The target was a bacterial DUF1330 domain-containing protein: MINIISDRNPISSLEADMAAYVIGAIQSVNDPTAFSEYQNLALPTLAKYCGTVVIGSTKIEVADGNWSPTGMVVVEFETMAKAKEWYNSPDYNPLVLRRTASADSGVIFVDGD

The starting binder was this nanobody, numbered sequentially along its chain: EVQLLESGGGEVQPGGSLRLSCAASGFIISDAVMSWYRQAPGKQREWVSVIDPSGETDYAESVKGRFTISRDNAKNTLYLQMSSLRAEDTAVYYCARIQIENGPFLLQSWGQGTLVTVKP

Backbone model:
């Protein structure tokens, strides 16, 4: 079988322009007041960098694995570069310590490719 | 049901002024983070300004000192006062809502847009 579609040596760099996602997982909130303050400060930064919230939920069921998130947020950005620009920005990056001090949480970047 | 309806766009000479409005229904505007965005033909959407529930505001560098975001809570309406307009401000302007509900549950809504054209 000849894979005719794959023979085009693609400037597959178009695939690098696919949407990117930032996923925040919250395991537990240690200081609810401080975490709420973090959320109020962080939300405008998503707007500023054109992040679109596609999921925000505390209705989570763990099917398997050694993890137990109690909250999940998924934000879509037009590109991975834009998502990283937001995260590393002077607007958001100082807020990382507010989040991690108030909640056992983590953030990952996911290429939508 | 949430609706956002922008108005106030039009043609203007360089250096002129316009005020955009965004009438909101289905939620209380002062409870949400409200933003303006714009998109020029062939370009990516660009953030313009934001106002949070506490009334704190921020602006893109390209519009600081020329644009002012505000809201009228009695009319449930967001505004963007634009002055000293330049050709590069030509775009469709959108308002948007982001609100935390049953955190971390977030809601986001967009308007349909209003066209601003600054003549060369």
């Amino acid at each position: 079988m000849i894979n005719i579609i794959s023979d085009r040596n693609p400037i597959s760099s178009l695939e690098a322009d696919m949407a990117a996602y930032v996923i925040g997982a919250i395991q537990s909130v240690n200081d609810p007041t401080a975490f709420s303050e973090y959320q109020n400060l962080a939300l405008p930064t998503l707007a500023k960098y054109c992040g679109t919230v596609v999921i925000g939920s505390t209705k989570i069921e763990v099917a398997d694995g050694n993890w137990s998130p109690t909250g999940m947020v998924v934000v879509e950005f037009e590109t991975m570069a834009k998502a990283k620009e937001w995260y590393n920005s002077p607007d958001y990056n100082p807020l990382v310590l507010r989040r991690t001090a108030s909640a056992d949480s983590g953030v990952i970047f996911v290429d939508g490719d | 049901e949430v609706q956002l309806l922008e108005s106030g766009g039009g043609e203007v000479q360089p250096g002129g002024s316009l005020r955009l409005s965004c009438a909101a229904s289905g939620f209380i505007i002062s409870d949400a983070v409200m933003s303006w965005y714009r998109q020029a033909p062939g370009k990516q959407r660009e953030w313009v300004s934001v106002i949070d529930p506490s009334g704190e505001t921020d602006y893109a560098e390209s519009v600081k000192g020329r644009f002012t975001i505000s809201r009228d809570n009695a009319k449930n309406t967001l505004y963007l006062q634009m002055s000293s307009l330049r050709a590069e401000d030509t775009a469709v302007y959108y308002c948007a809502r982001i609100q935390i509900e049953n955190g971390p549950f977030l809601l986001q809504s967009w308007g349909q847009g209003t066209l601003v054209t600054v003549k060369p």

All structures and outcomes here were predicted by computer, not measured.

## Round 1: D58E and I100T

The binder's D58, in CDR2, formed a salt bridge with target K48 and lay near the like-charged target D91. I100, in CDR3, rested on the target's helical Q39 and L43. With D58E and I100T in place, the target was predicted to be engaged far worse than by the starting nanobody, which remained the working design.

No reliable binding pose emerged. Glutamate may have misaligned the salt bridge, or threonine may have covered too little of the helix.

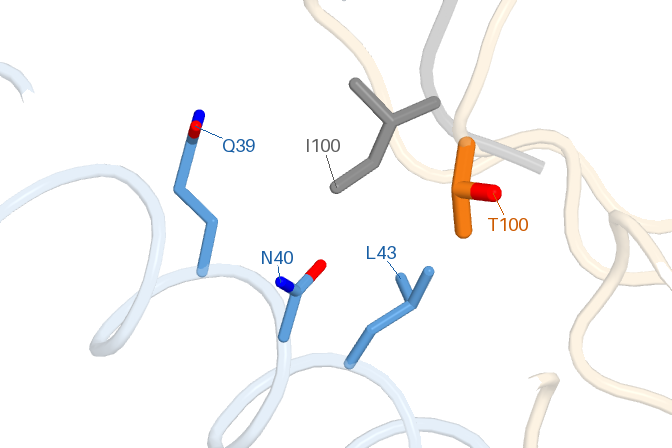
I100T laid onto the earlier pose, with the old side chain gray, the new one orange and target Q39, N40 and L43 blue. Dashes in these pictures mark polar contacts in a single prediction; the description keeps to bonds found in a majority of the models.

## Round 2: L106A and Q108N

In CDR3, L106 lay against target L43, V53 and V73, while Q108 touched target T52 and hydrogen-bonded to the V53 backbone. When L106A and Q108N were introduced, the computed verdict for binding was severe impairment.

The variant could not be placed with confidence. Both side chains became shorter, so lost hydrophobic contact and an out-of-reach hydrogen bond were both plausible causes.

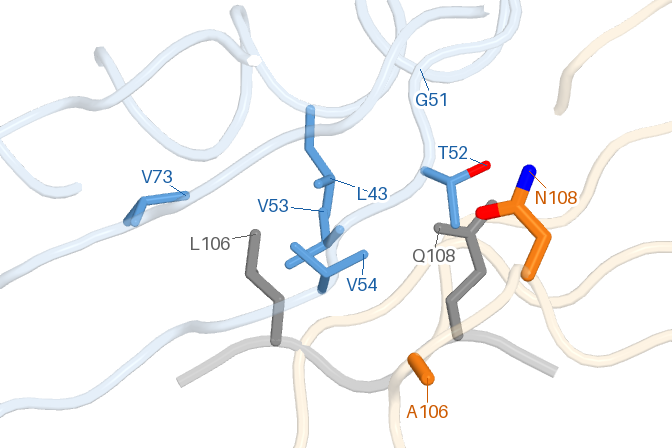
L106A and Q108N laid onto the earlier pose, beside target L43, T52, V53 and V73.

## Round 3: I98K and L106N

CDR3's I98 contacted target L43 and A47, and L106 covered the neighbouring hydrophobic patch. The I98K/L106N variant's predicted engagement with the target faded sharply.

Its position on the target was uncertain. Burying a charge or an amide against nonpolar residues carries a desolvation cost, which could have counted against either mutation.

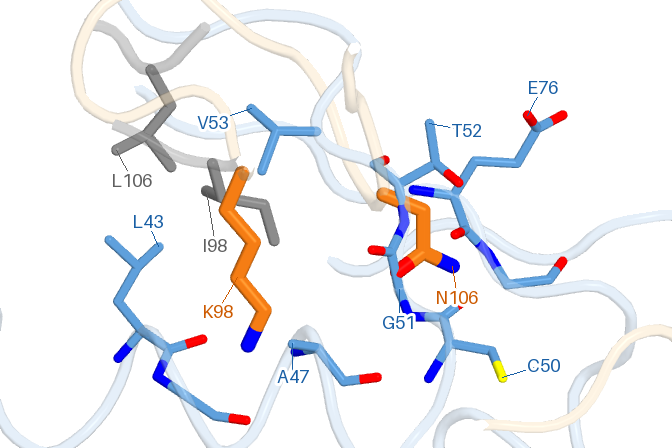
I98K and L106N laid onto the earlier pose, near target L43, A47 and V53.

## Round 4: D58Y and F105N

The binder's D58 paired with target K48, and F105 in CDR3 leaned on target G56. With D58Y and F105N in place, the modelled target was engaged far worse than by the working design.

There was no dependable pose to inspect. Tyrosine cannot form the salt bridge and asparagine lacks an aromatic face, so either loss may have mattered.

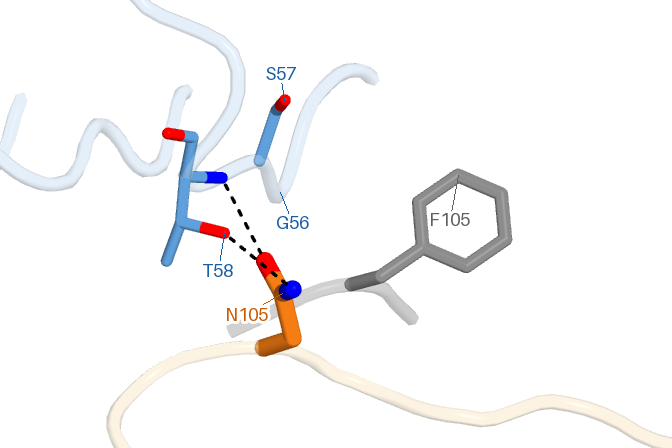
F105N beside target G56, S57 and T58.

## Round 5: I98F and Q99G

In CDR3, I98 sat against target L43 and A47, while Q99 had no consistent contact. Once I98F and Q99G were introduced, the predicted verdict for binding was a large improvement, and this became the working design.

F98 kept the same partners and G99 grazed target L43. The pose shifted, bringing binder Q108 against target V53. The larger ring may have fitted the helix better, or glycine may have let the loop settle differently; this round did not separate the two.

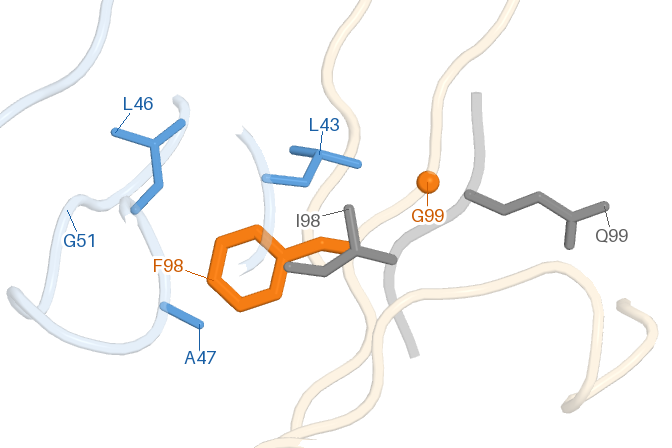
I98F and Q99G with target L43, L46, A47 and G51.

## Round 6: F98L

The binder's new F98 lay on target L43 and A47. The F98L variant's computed engagement fell steeply, so phenylalanine stayed.

No trustworthy pose remained. As a lone mutation, this tied the loss to position 98 and suggested that hydrophobicity was not enough without the ring's size or flat shape.

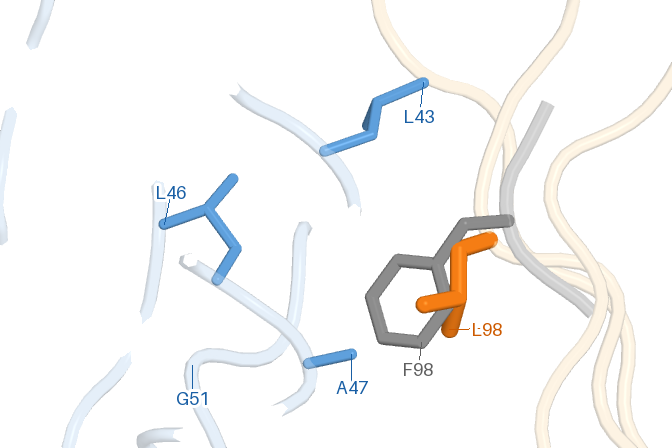
F98L with target L43, L46, A47 and G51.

## Round 7: P104V and L107R

CDR3's P104 touched target I26 and T58, and L107 had no stable partner. With P104V and L107R in place, the target was predicted to be engaged far better than by the working design, and both were carried forward.

V104 nestled against target G56, S57, T58, G71 and V73, and R107 met target V54. As the pose shifted, binder F105 left target G56 and S57 and gained Q39, L43 and L46, while binder V50 lost target P44. Removing proline's backbone constraint may have let CDR3 reseat, although the arginine contact could also have contributed.

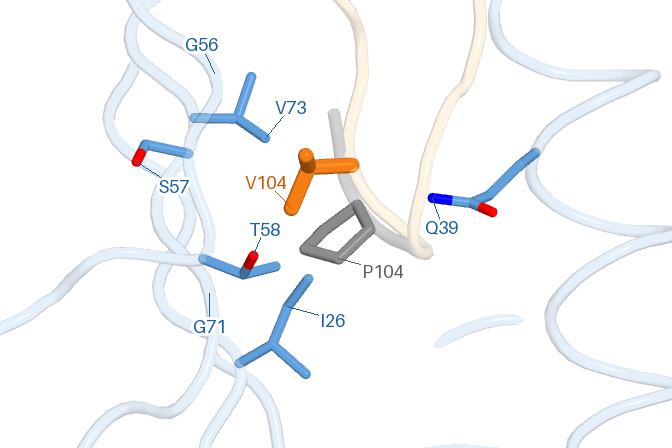
P104V among target I26, G56, S57, T58, G71 and V73.

## Round 8: F98I and G103Y

Binder F98 now touched target L43, L46 and A47, and the backbone of CDR3's G103 hydrogen-bonded to target Q39. When F98I and G103Y went in, the modelled verdict for binding was impairment.

I98 reached only target L43. Y103 kept the backbone bond, contacted target I26, V29, F35, T58 and T70, and hydrogen-bonded to T70. Either these additions failed to repay the thinner packing at 98, or tyrosine carried its own cost in loop strain.

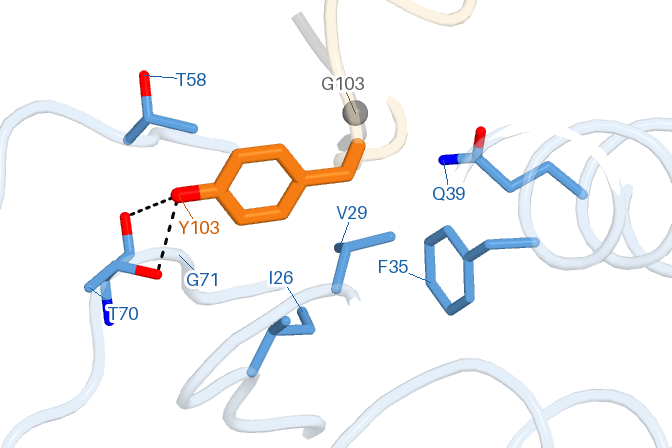
G103Y with target I26, V29, F35, Q39, T58 and T70.

## Round 9: I100Q

Binder I100 lay across target Q39, N40 and L43. The I100Q variant's predicted engagement remained about steady, and the mutation was not kept.

Q100 still touched target Q39 and L43 and made hydrogen bonds to S36 and N40, while binder V50 regained target P44. The polar bonds probably just offset the loss of a hydrophobic side chain.

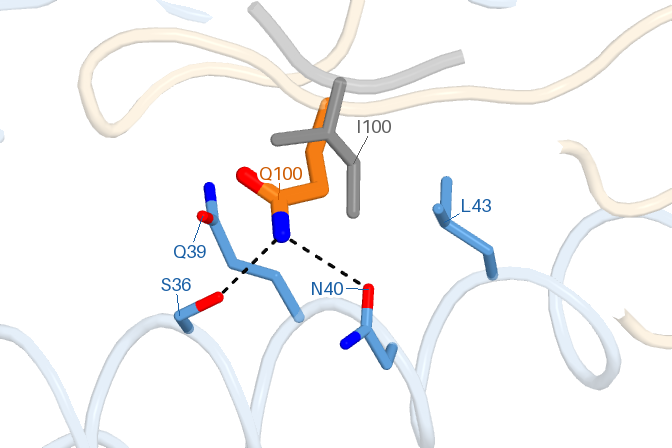
I100Q with target S36, Q39, N40 and L43.

## Round 10: F98L and F105P

Binder F98 covered target L43, L46 and A47, while F105 spanned target Q39, L43, L46, V53 and V73. With F98L and F105P in place, the target was engaged worse in the prediction than by the working design.

L98 traded target A47 for V53, and P105 lost target Q39 and L46. Binder V104 also left target G56, though framework Q44 gained a hydrogen bond to target E78. Reduced coverage of the helix was a likely cause, consistent with F98L alone.

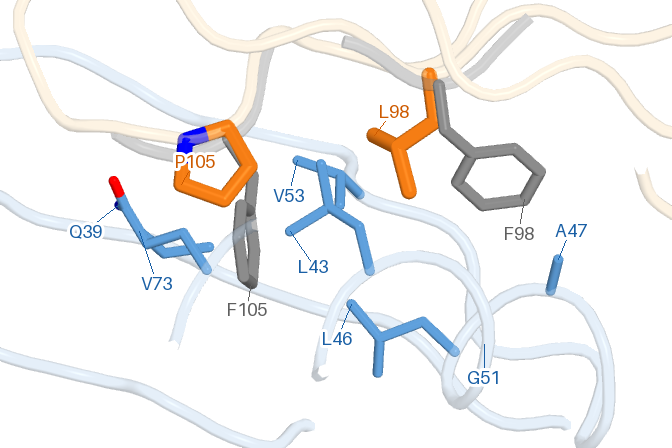
F98L and F105P with target Q39, L43, L46, A47, V53 and V73.

## Round 11: V33I and G103S

V33 in CDR1 touched target L43 and P44, and binder G103 bonded through its backbone to target Q39. With V33I and G103S introduced, the computed verdict was weaker binding.

Both positions kept their contacts and S103 added target F35, but binder F98 lost target L46. Extra bulk at 33 may have nudged that ring, or the loop may have preferred glycine's flexibility at 103.

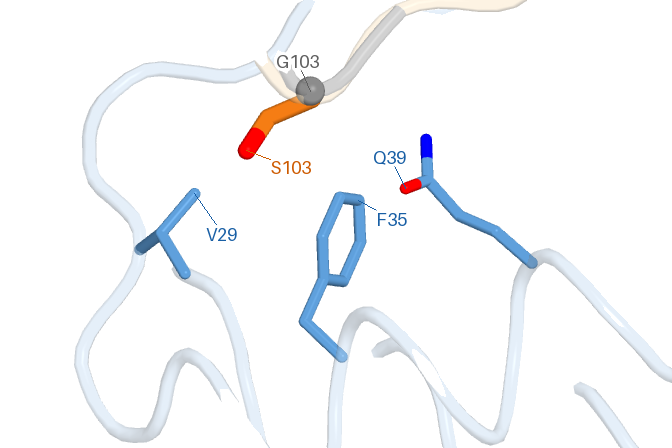
G103S with target V29, F35 and Q39.

## Round 12: F105P and Q108I

Binder F105 bridged the target's helix and strands. Q108 touched target T52 and V53, bonding to the V53 backbone through both its side chain and its own backbone. The F105P/Q108I variant's modelled engagement held roughly level, leaving the working design unchanged.

P105 retained target L43, V53 and V73, and I108 retained target T52 and the backbone pairing. Binder V50 gained target P44, while V104 lost target G71. Unless the mutations offset each other, proline was tolerated, pointing to F98L as the main liability in round 10.

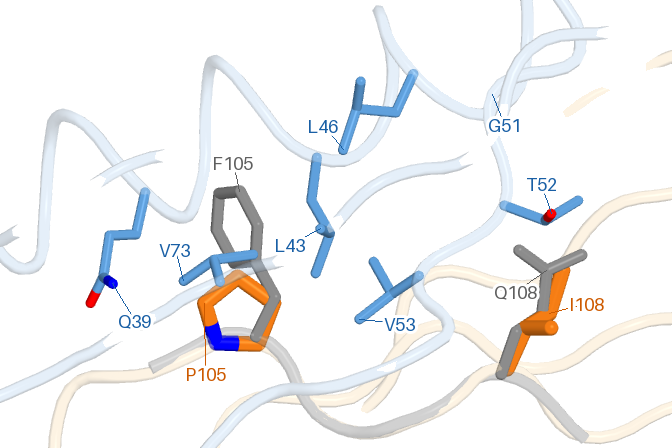
F105P and Q108I with target L43, T52, V53 and V73.

## Round 13: R107K

Binder R107 rested against V54 on a target strand. With R107K in place, the target was predicted to be engaged about as well as by the working design, which kept arginine.

K107 made the same contact, suggesting that a long aliphatic stem served here without any need for arginine's particular head group.

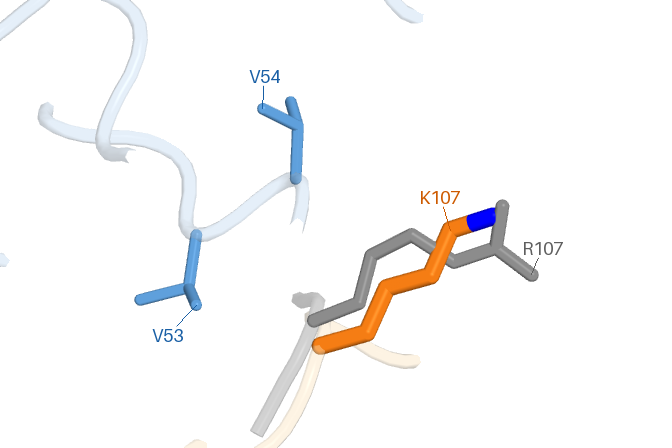
R107K beside target V53 and V54.

## Round 14: F98G and F105V

The binder's F98 and F105 shared target L43 and L46, with F98 also reaching A47, and F105 reaching Q39, V53 and V73. When F98G and F105V were introduced, the predicted verdict for binding was heavy impairment.

G98 made no lasting contact, and V105 kept only target L43, V53 and V73. Binder V33 lost target L43, and framework Y37 lost its packing and hydrogen bond to target A47, although binder D52 picked up target P44. Removing the side chain at 98 probably left a gap that unsettled its neighbours, with F105V possibly adding to the loss.

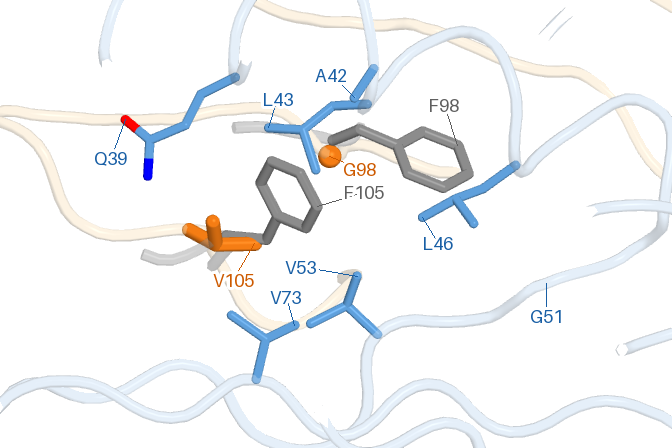
F98G and F105V with target Q39, L43, L46, V53 and V73.

## Round 15: Q108M

Binder Q108 lay on target T52 and V53, its amide hydrogen-bonded to the V53 backbone. The Q108M variant's computed engagement stayed much the same, and it was not adopted.

M108 preserved the packing and backbone pairing but gave up the side-chain bond. That bond apparently brought little net benefit when made by a flexible glutamine.

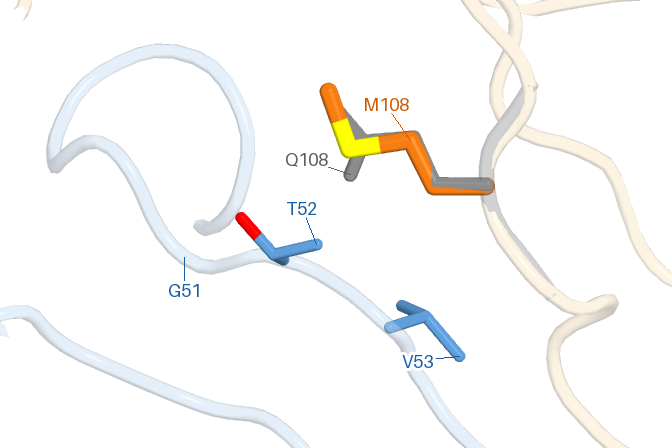
Q108M with target G51, T52 and V53.

## Round 16: Q108T

The same binder glutamine, on target T52 and V53, was next changed to threonine. With Q108T in place, the target was predicted to be engaged better than by the working design, and the mutation was kept.

T108 touched target T52 and retained both the backbone and side-chain bonds to V53, though it no longer packed against that residue. Framework W47 lost target A47, and binder F98 lost target L46, so contacts alone did not explain the gain. Short, strand-favouring threonine may have made the same bonds at a lower cost in flexibility, a combination that isoleucine and methionine could not offer.

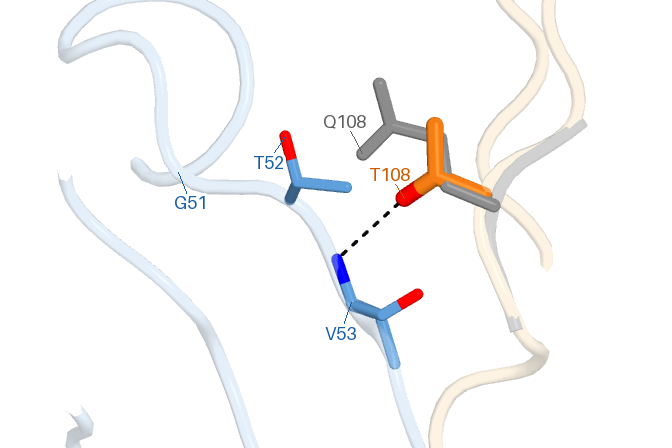
Q108T with target G51, T52 and V53.

## Round 17: V33L

Binder V33 sat against target L43 and P44. When V33L was introduced, the modelled verdict for binding was essentially no change, and valine stayed.

L33 touched the same residues, suggesting room for a slightly larger side chain but no reward for it.

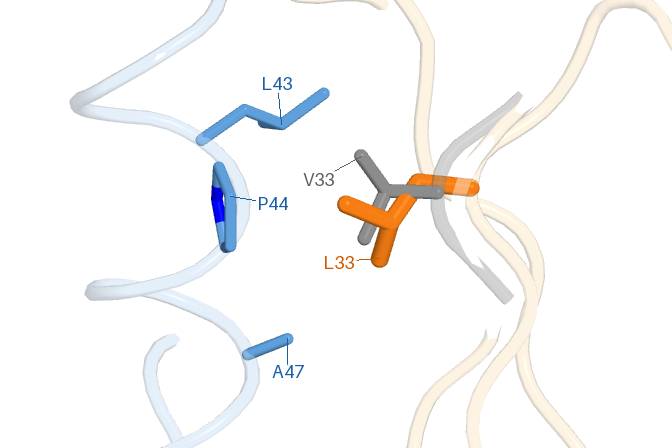
V33L with target L43, P44 and A47.

## The best design and what the target wanted

The best design carried I98F, Q99G, P104V, L107R and Q108T. It had a confidently modelled interface and was predicted to bind far better than the start: EVQLLESGGGEVQPGGSLRLSCAASGFIISDAVMSWYRQAPGKQREWVSVIDPSGETDYAESVKGRFTISRDNAKNTLYLQMSSLRAEDTAVYYCARFGIENGVFLRTSWGQGTLVTVKP

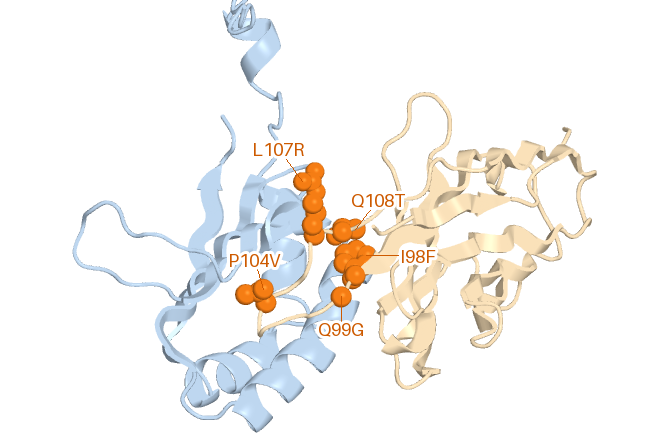
The final complex, with the target pale blue, the binder pale orange and the side chains that differ from the start as orange spheres.

The predictions favoured a CDR3 that covered the target's hydrophobic helix face around L43 and A47 and continued onto the adjacent strands. The clearest preferences in the binder were phenylalanine at 98, against the helix, and threonine at 108, hydrogen-bonded to the target's V53 backbone. G99, V104 and R107 belonged to the favoured combination, but each arrived with another mutation. Binder Y37 on target A47 and the salt bridge from binder D58 to target K48 were present in both the first and final designs.

Other binder positions looked more forgiving: valine or leucine at 33, isoleucine or glutamine at 100, arginine or lysine at 107, and phenylalanine or possibly proline at 105. The predictions argued most strongly against smaller or charged side chains at 98. Replacing the binder's D58, G103 or L106 also fared poorly, though only in paired mutations, and extra contacts alone did not ensure better predicted binding.